Researcher: The target is ornithine carbamoyltransferase from Variovorax, with this sequence: MRCKTFTLAMPLRTASPNLCAHLPLSPAESTALAALARRLRQLAQAGALPPLLRGRNIGLLRGSHDGEAPALLVQAARELGAQVATLRWHLSAASAPGEVQHTGRMLGRLYDALVCQGMSPAQVREVGLAAGIPVFDDIAADNHPSARLADALGGEAPPAGNRFFVLQALLVDGLS

The starting binder is this nanobody: EVQLVESGGGLVQAGGSLRLSCVASGITIGSSIMAWYRQPPGNERDWVATIMGEHTSYADSVKGRFTVSRDNAKNTLYLQMNSLEPEDTATYYCWDLYYGIWGQGTLVTVSS

In silico complex, binder last:
Amino acid sequence: MRCKTFTLAMPLRTASPNLCAHLPLSPAESTALAALARRLRQLAQAGALPPLLRGRNIGLLRGSHDGEAPALLVQAARELGAQVATLRWHLSAASAPGEVQHTGRMLGRLYDALVCQGMSPAQVREVGLAAGIPVFDDIAADNHPSARLADALGGEAPPAGNRFFVLQALLVDGLS
Amino acid sequence: EVQLVESGGGLVQAGGSLRLSCVASGITIGSSIMAWYRQPPGNERDWVATIMGEHTSYADSVKGRFTVSRDNAKNTLYLQMNSLEPEDTATYYCWDLYYGIWGQGTLVTVSS
């Protein structure tokens, strides 16, 4: 499973695709993500942001533990031009053997990425291995480490407005 | 230093074709998200096309006529423009998301 990381000087990419932003972030990753988020904010304010995710399909998997609705995440993705489908995830350790792998493979054929909200780490790992596409683990959660980057972006936008651009930066980096 | 340099613009008759190039230095194009924009005379800069990994996307006004591509060995971004119309007259810029930089532009004039 591979998640892209980047730095201003030399972006590094791992050969294990898929599990993005399962933290903690390194200082270099945090700096690069913040810089990207500020750039997206600047371009959006100037009306110059291209629809970077036009033609991409994102599956939002909502588990039993999801907190506040991920409406900001959905808005962040759609503003970049992505299509977002929301799916309730109900498979568990009690599910029939192989059912998670079968469902995961099907999701990997239907979507360019998955965002998992309110699922256990084991559930996220299992569906990600089966799907073979980028997977974002709980990035819209209030306690996600990238939420602190929203506070650090500066500017006059309220924290929720900055969080919008941090979410966009995570999606862009993970799908690039 | 990071630099983008466009070339390949010129005067062409309607229905003609041009290929624009954007040579990058100081960044690796294959690791970046790149776009083409254009600015018609007296107007705002408009998005034309984006390349992100293997994925490409286009403004509706150019879809089917323009193709963005890159050559990682030459560190060069291309815009192939076919079936050109007078409305395509503009200065064309390449752009990089990660550094937020623009080239200086190359002028395309499409005469009727």

Modeller: Every outcome here is judged from the interface of a computed structure, and nothing is measured.

Researcher: What does Leu97→Tyr + Tyr98→Trp do in the binder's CDR3?

Modeller: Predicted affinity falls. In the parent, both residues rest against the target's helical Leu36 and hydrogen-bond through their backbones to its Arg39. The larger rings may fit poorly there, but the mutant has no reliable pose, and neither mutation can be blamed alone. The starting design remains the parent.

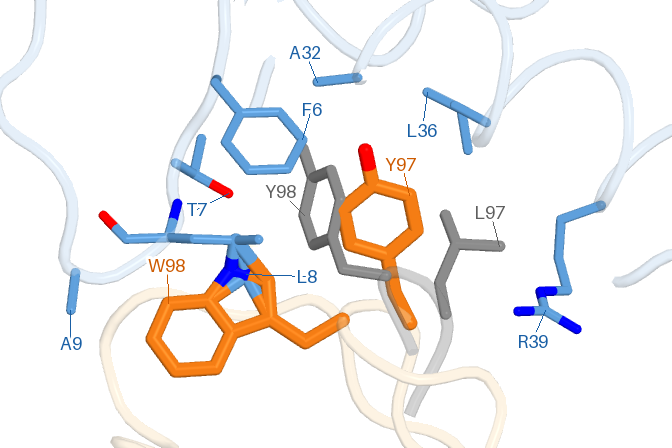
Leu97→Tyr + Tyr98→Trp near target Ala32, Leu36 and Arg39, with old side chains gray, new ones orange and target residues blue. Here and below, any dashes link polar atoms that lie close in one sampled model; some don't hold up in repeat predictions, and the text doesn't count them.

Researcher: What about Ile33→Leu + Gly100→His?

Modeller: This pair lowers predicted affinity and is dropped. Ile33 in CDR1 lies against the target's Ser176, while Gly100 in CDR3 only grazes its Arg39. The mutant cannot be placed with confidence, so the cause could be the altered branching at 33, the added side chain at 100, or both.

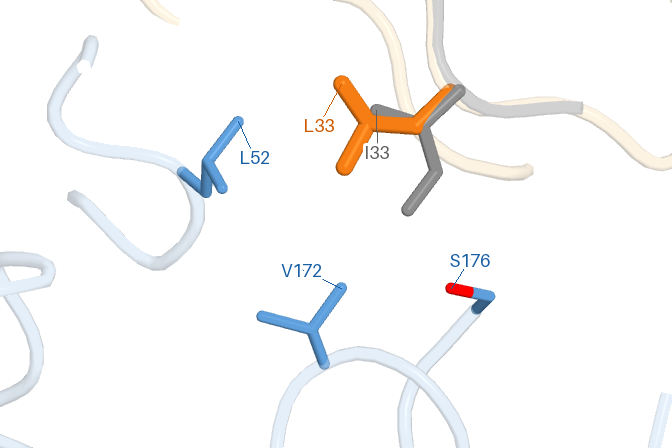
Ile33→Leu beside target Leu52, Val172 and Ser176.

Researcher: How does Ser57→Val in CDR2 fare?

Modeller: Predicted affinity rises, and this mutant becomes the parent. Both side chains lean on Arg54 in a target loop, but valine probably suits the nonpolar stem of that arginine better. Elsewhere, binder Thr50 now meets target Leu52, and binder Tyr98 gains a hydrogen bond to target Asp173. In exchange, binder Trp47 loses contact with Arg54, and binder Leu97 loses its backbone hydrogen bond to target Arg39.

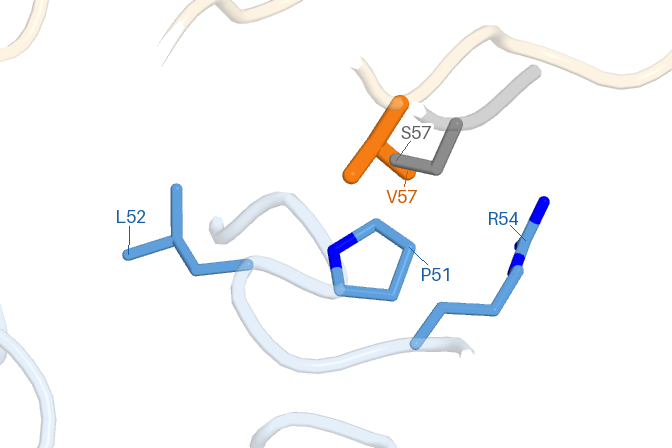
Ser57→Val with target Pro51, Leu52 and Arg54.

Researcher: And Leu97→Arg?

Modeller: Predicted affinity falls sharply, so leucine stays. In this parent it nestles against the target's Leu36 and Leu40. There is no dependable pose for the mutant, but a positive charge would plausibly be unwelcome among those leucines and close to the target's own Arg39.

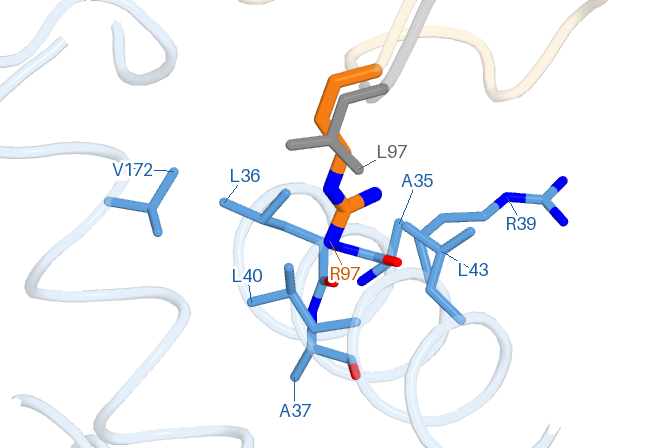
Leu97→Arg laid onto the parent's pose, near target Leu36, Arg39, Leu40 and Leu43.

Researcher: What happens with Met52→Ile in CDR2?

Modeller: There is a large fall in predicted affinity, and the parent is kept. The binder's Met52 touches target Ser176, while the mutant's placement is too uncertain to read contacts from. Isoleucine is also hydrophobic, so I suspect shape: it branches right next to the backbone, where methionine is slender and flexible.

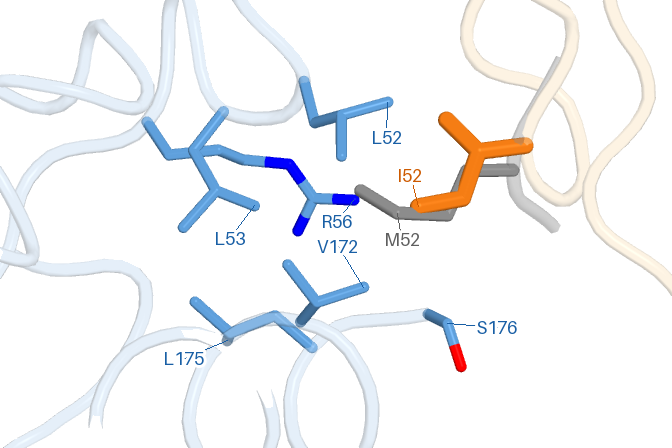
Binder Met52→Ile with target Leu53, Val172, Leu175 and Ser176.

Researcher: What does Ile33→Asp do?

Modeller: It sends predicted affinity far down and is discarded. Isoleucine offers a nonpolar surface to the target's Ser176, with target Leu52 and Val172 nearby. Aspartate would probably pay heavily to shed its water in such a spot, though no trustworthy pose is available to show this.

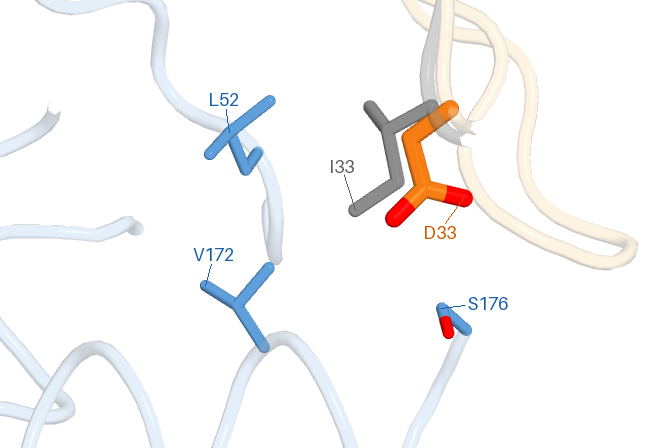
Ile33→Asp laid onto the parent's pose, beside target Leu52, Val172 and Ser176.

Researcher: How about Trp95→Leu in CDR3?

Modeller: Predicted affinity rises greatly, making this the new parent. Leucine keeps the contact that tryptophan makes with the target's helical Leu43. Around it, binder Leu97 trades target Leu36 for target Leu52, and the backbone of binder Gly100 gains a hydrogen bond to target Arg39. The smaller side chain may let CDR3 settle more comfortably against the helix.

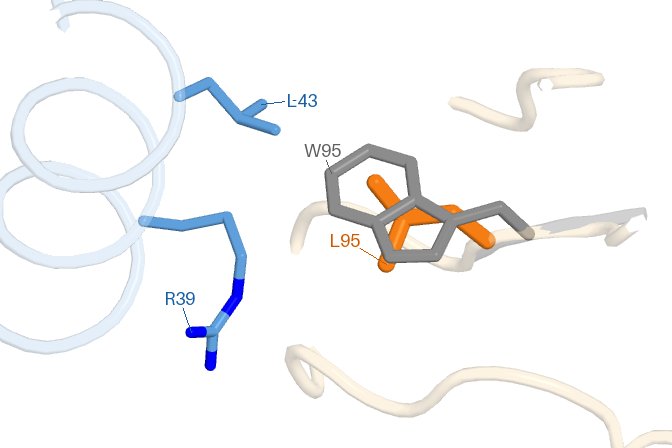
Trp95→Leu next to target Arg39 and Leu43.

Researcher: What comes of Val57→Ala?

Modeller: Predicted affinity falls, so valine is retained. Its contact with target Arg54 disappears, and alanine only brushes target Pro51. A lone methyl group seems too short to cover the arginine's stem.

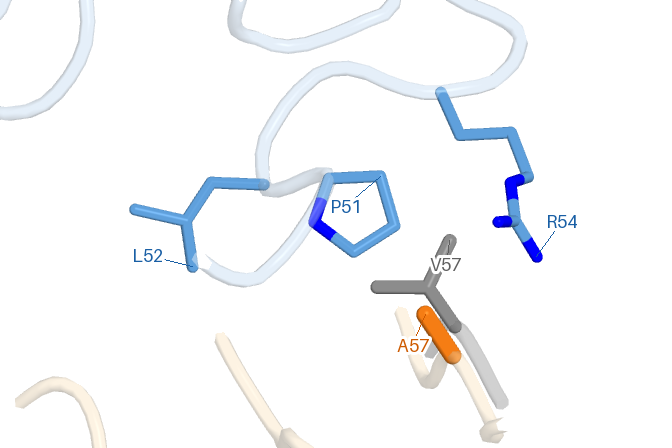
Val57→Ala with target Pro51, Leu52 and Arg54.

Researcher: And Leu97→Asp?

Modeller: The fall in predicted affinity is steep, and the parent stands. Binder Leu97 has a hydrophobic contact with target Leu52, whereas the mutant finds no convincing placement. Although target Arg39 is close, any attraction to it apparently cannot repay the cost of putting a carboxylate among leucines.

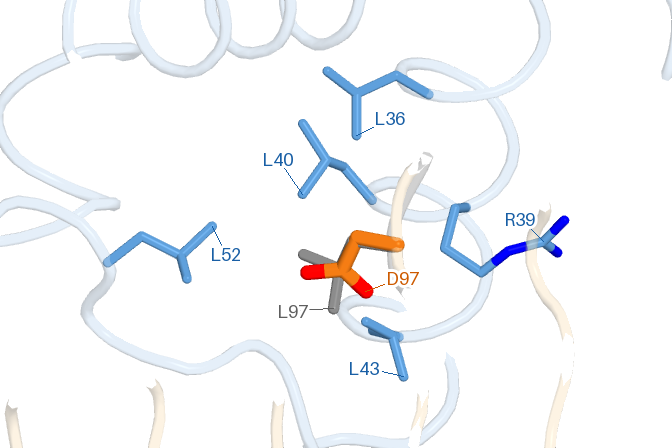
Leu97→Asp laid onto the parent's pose, among target Leu36, Arg39, Leu40, Leu43 and Leu52.

Researcher: What is the effect of Val57→His?

Modeller: Predicted affinity is about level, so valine stays. Histidine also lies against target Arg54 and adds a hydrogen bond to its backbone. Meanwhile, binder His55 gives up its own bond to that backbone and bonds to target Arg56 instead. The retained packing may matter more than this reshuffling of polar partners.

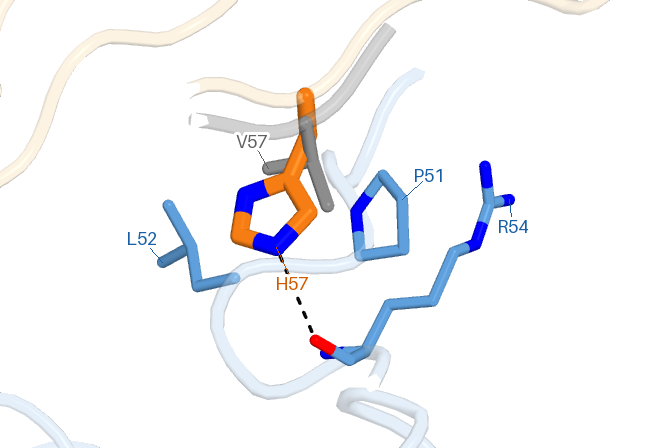
Val57→His beside target Pro51, Leu52 and Arg54.

Researcher: What does Leu97→Arg do now that the parent carries Leu95?

Modeller: Predicted affinity again falls a long way, and the mutation is set aside. The leucine being replaced now sits against target Leu52, and the mutant again lacks a reliable pose. Both parents give position 97 a hydrophobic partner, which suggests that charge is the difficulty in each.

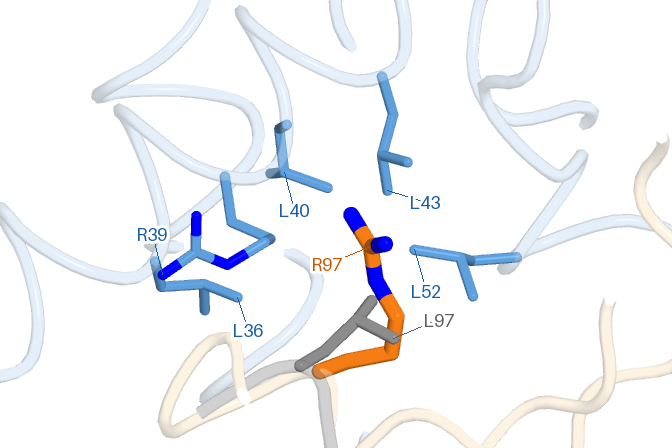
Leu97→Arg laid onto the parent's pose, with target Leu36, Arg39, Leu43 and Leu52.

Researcher: And Leu97→Trp?

Modeller: Predicted affinity falls heavily, leaving the parent in place. Tryptophan keeps the contact with target Leu52, reaches the target's Arg39, Leu40, Leu43 and Pro50, and forms a backbone hydrogen bond to Arg39. Binder Met52 and Val57 also come to touch target Leu52. However, binder Leu95 loses Leu43, and binder Gly100 loses its bond to Arg39. The bulky ring may displace its neighbours, though the contacts alone do not explain so large a fall.

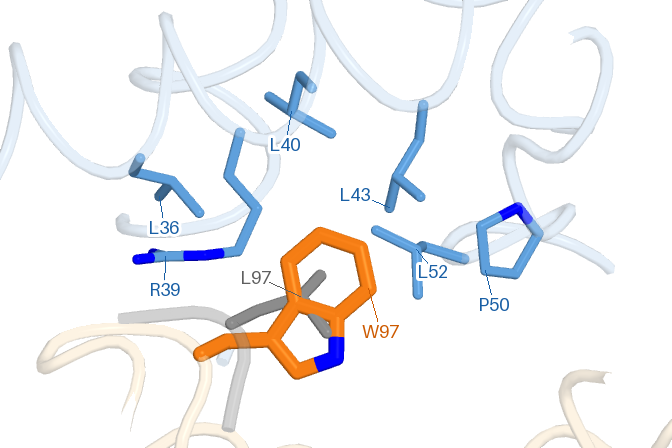
Leu97→Trp among target Arg39, Leu40, Leu43, Pro50 and Leu52.

Researcher: How does Ser31→Asp in CDR1 fare?

Modeller: Predicted affinity hardly moves, and the mutation is not carried forward. Neither side chain has a lasting contact with the target. Backbone hydrogen bonding to target Arg39 passes from binder Gly100 to binder Leu97 and Tyr98, apparently an even trade.

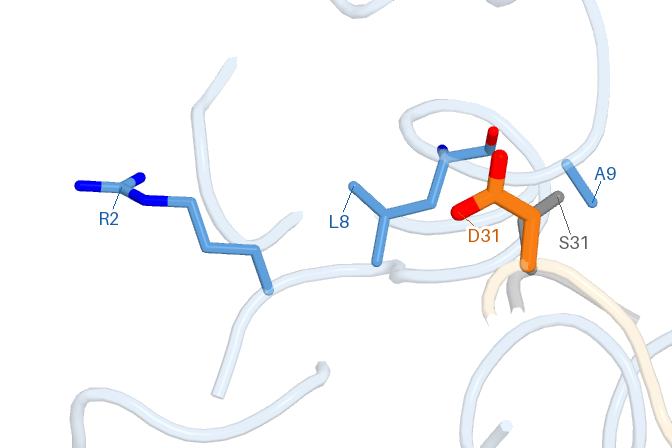
Ser31→Asp with target Arg2, Leu8 and Ala9.

Researcher: What about Ile29→Val + His55→Ser?

Modeller: Together they raise predicted affinity, and the mutant becomes the parent. Position 29 in CDR1 makes no persistent target contact before or after. In CDR2, His55 bonds to the backbone of target Arg54 and rests on target Arg56, whereas serine merely skims Arg56. Over in CDR3, Leu95 leaves target Leu43, Leu95 and Leu97 both settle against target Arg39, and Tyr98 reaches target Ala32. That repacking may account for the gain, but neither mutation can be credited separately.

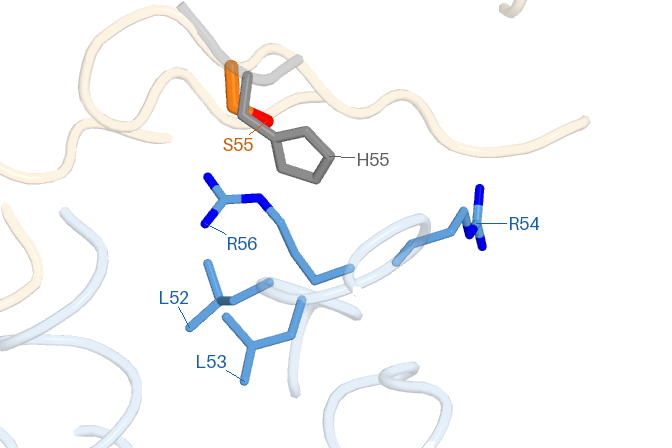
His55→Ser near target Leu52, Leu53, Arg54 and Arg56.

Researcher: What does Gly30→Arg do?

Modeller: Predicted affinity is essentially unchanged, so glycine stays. Neither residue engages the target steadily at this CDR1 position, and the added charge probably remains in solvent.

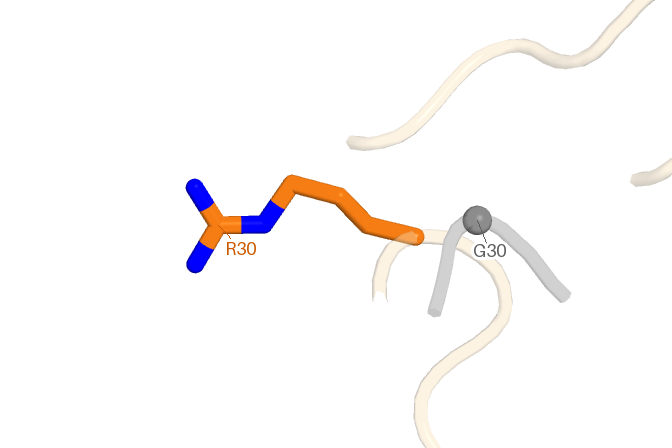
Gly30→Arg, with no target residue close enough to be drawn.

Researcher: And Met52→Leu?

Modeller: Predicted affinity holds about steady, and the parent keeps methionine. The new leucine preserves the contact with target Ser176 and adds one with the target's own Leu52. Leucine branches farther from the backbone than isoleucine, which may be why it is tolerated, although those two mutants come from different parents.

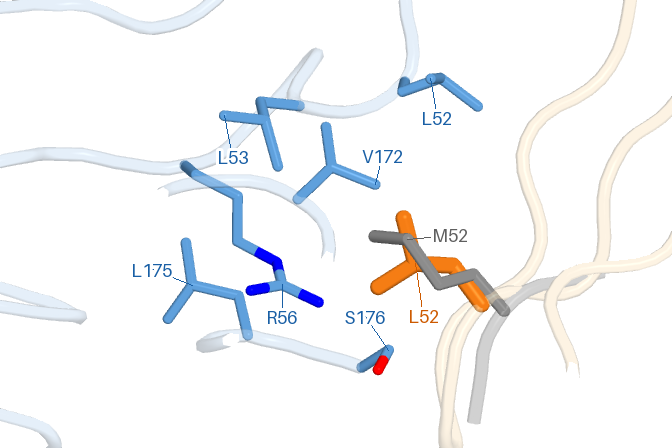
Binder Met52→Leu with target Leu52, Val172, Leu175 and Ser176.

Researcher: Which design comes out best overall?

Modeller: The one carrying Ile29→Val + His55→Ser + Ser57→Val + Trp95→Leu. Its predicted affinity is far above that of the starting design, and its interface is modelled with confidence. Its sequence is: EVQLVESGGGLVQAGGSLRLSCVASGITVGSSIMAWYRQPPGNERDWVATIMGESTVYADSVKGRFTVSRDNAKNTLYLQMNSLEPEDTATYYCLDLYYGIWGQGTLVTVSS

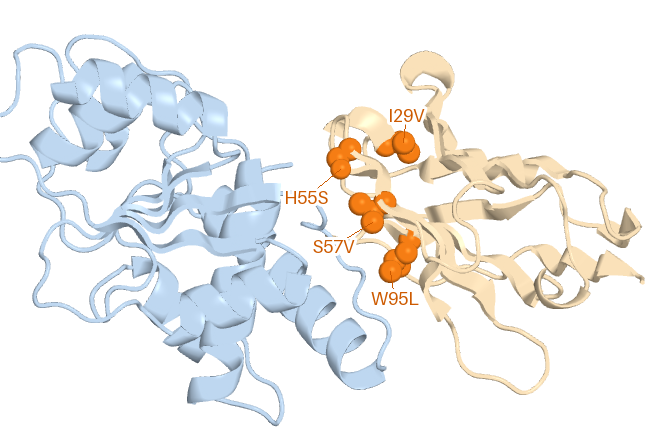
The whole final complex, with the target pale blue, the binder pale orange and side chains that differ from the start as orange spheres.

Researcher: So what does this target want from a binder?

Modeller: The predictions favor medium-sized hydrophobic side chains where CDR3 meets the target's Arg39 helix and Leu52. Leucine does much better than tryptophan at both 95 and 97 of the binder. Alongside them, binder Tyr98 covers target Ala32 and Leu36 and hydrogen-bonds to target Asp173, while the backbone of binder Gly100 bonds to Arg39.

At target Arg54, they favor a side chain at binder position 57 with enough bulk to lie along the arginine: valine or histidine over serine or alanine. Binder Tyr58 and Asp60 hold the same arginine through a backbone hydrogen bond and a salt bridge, and framework Tyr37 and Trp47 meet the target's Ala48, Pro50 and Pro51, though no mutant tests these binder residues. Near target Ser176, the preference is for isoleucine at binder position 33 and methionine or leucine at 52. Binder Val29 and Ser55 are supported only as a pair.

The predictions argue against either charge at binder position 97, tryptophan at 95 or 97, aspartate at 33 and isoleucine at 52. The charges tried at the peripheral positions 30 and 31 are tolerated but bring no predicted gain.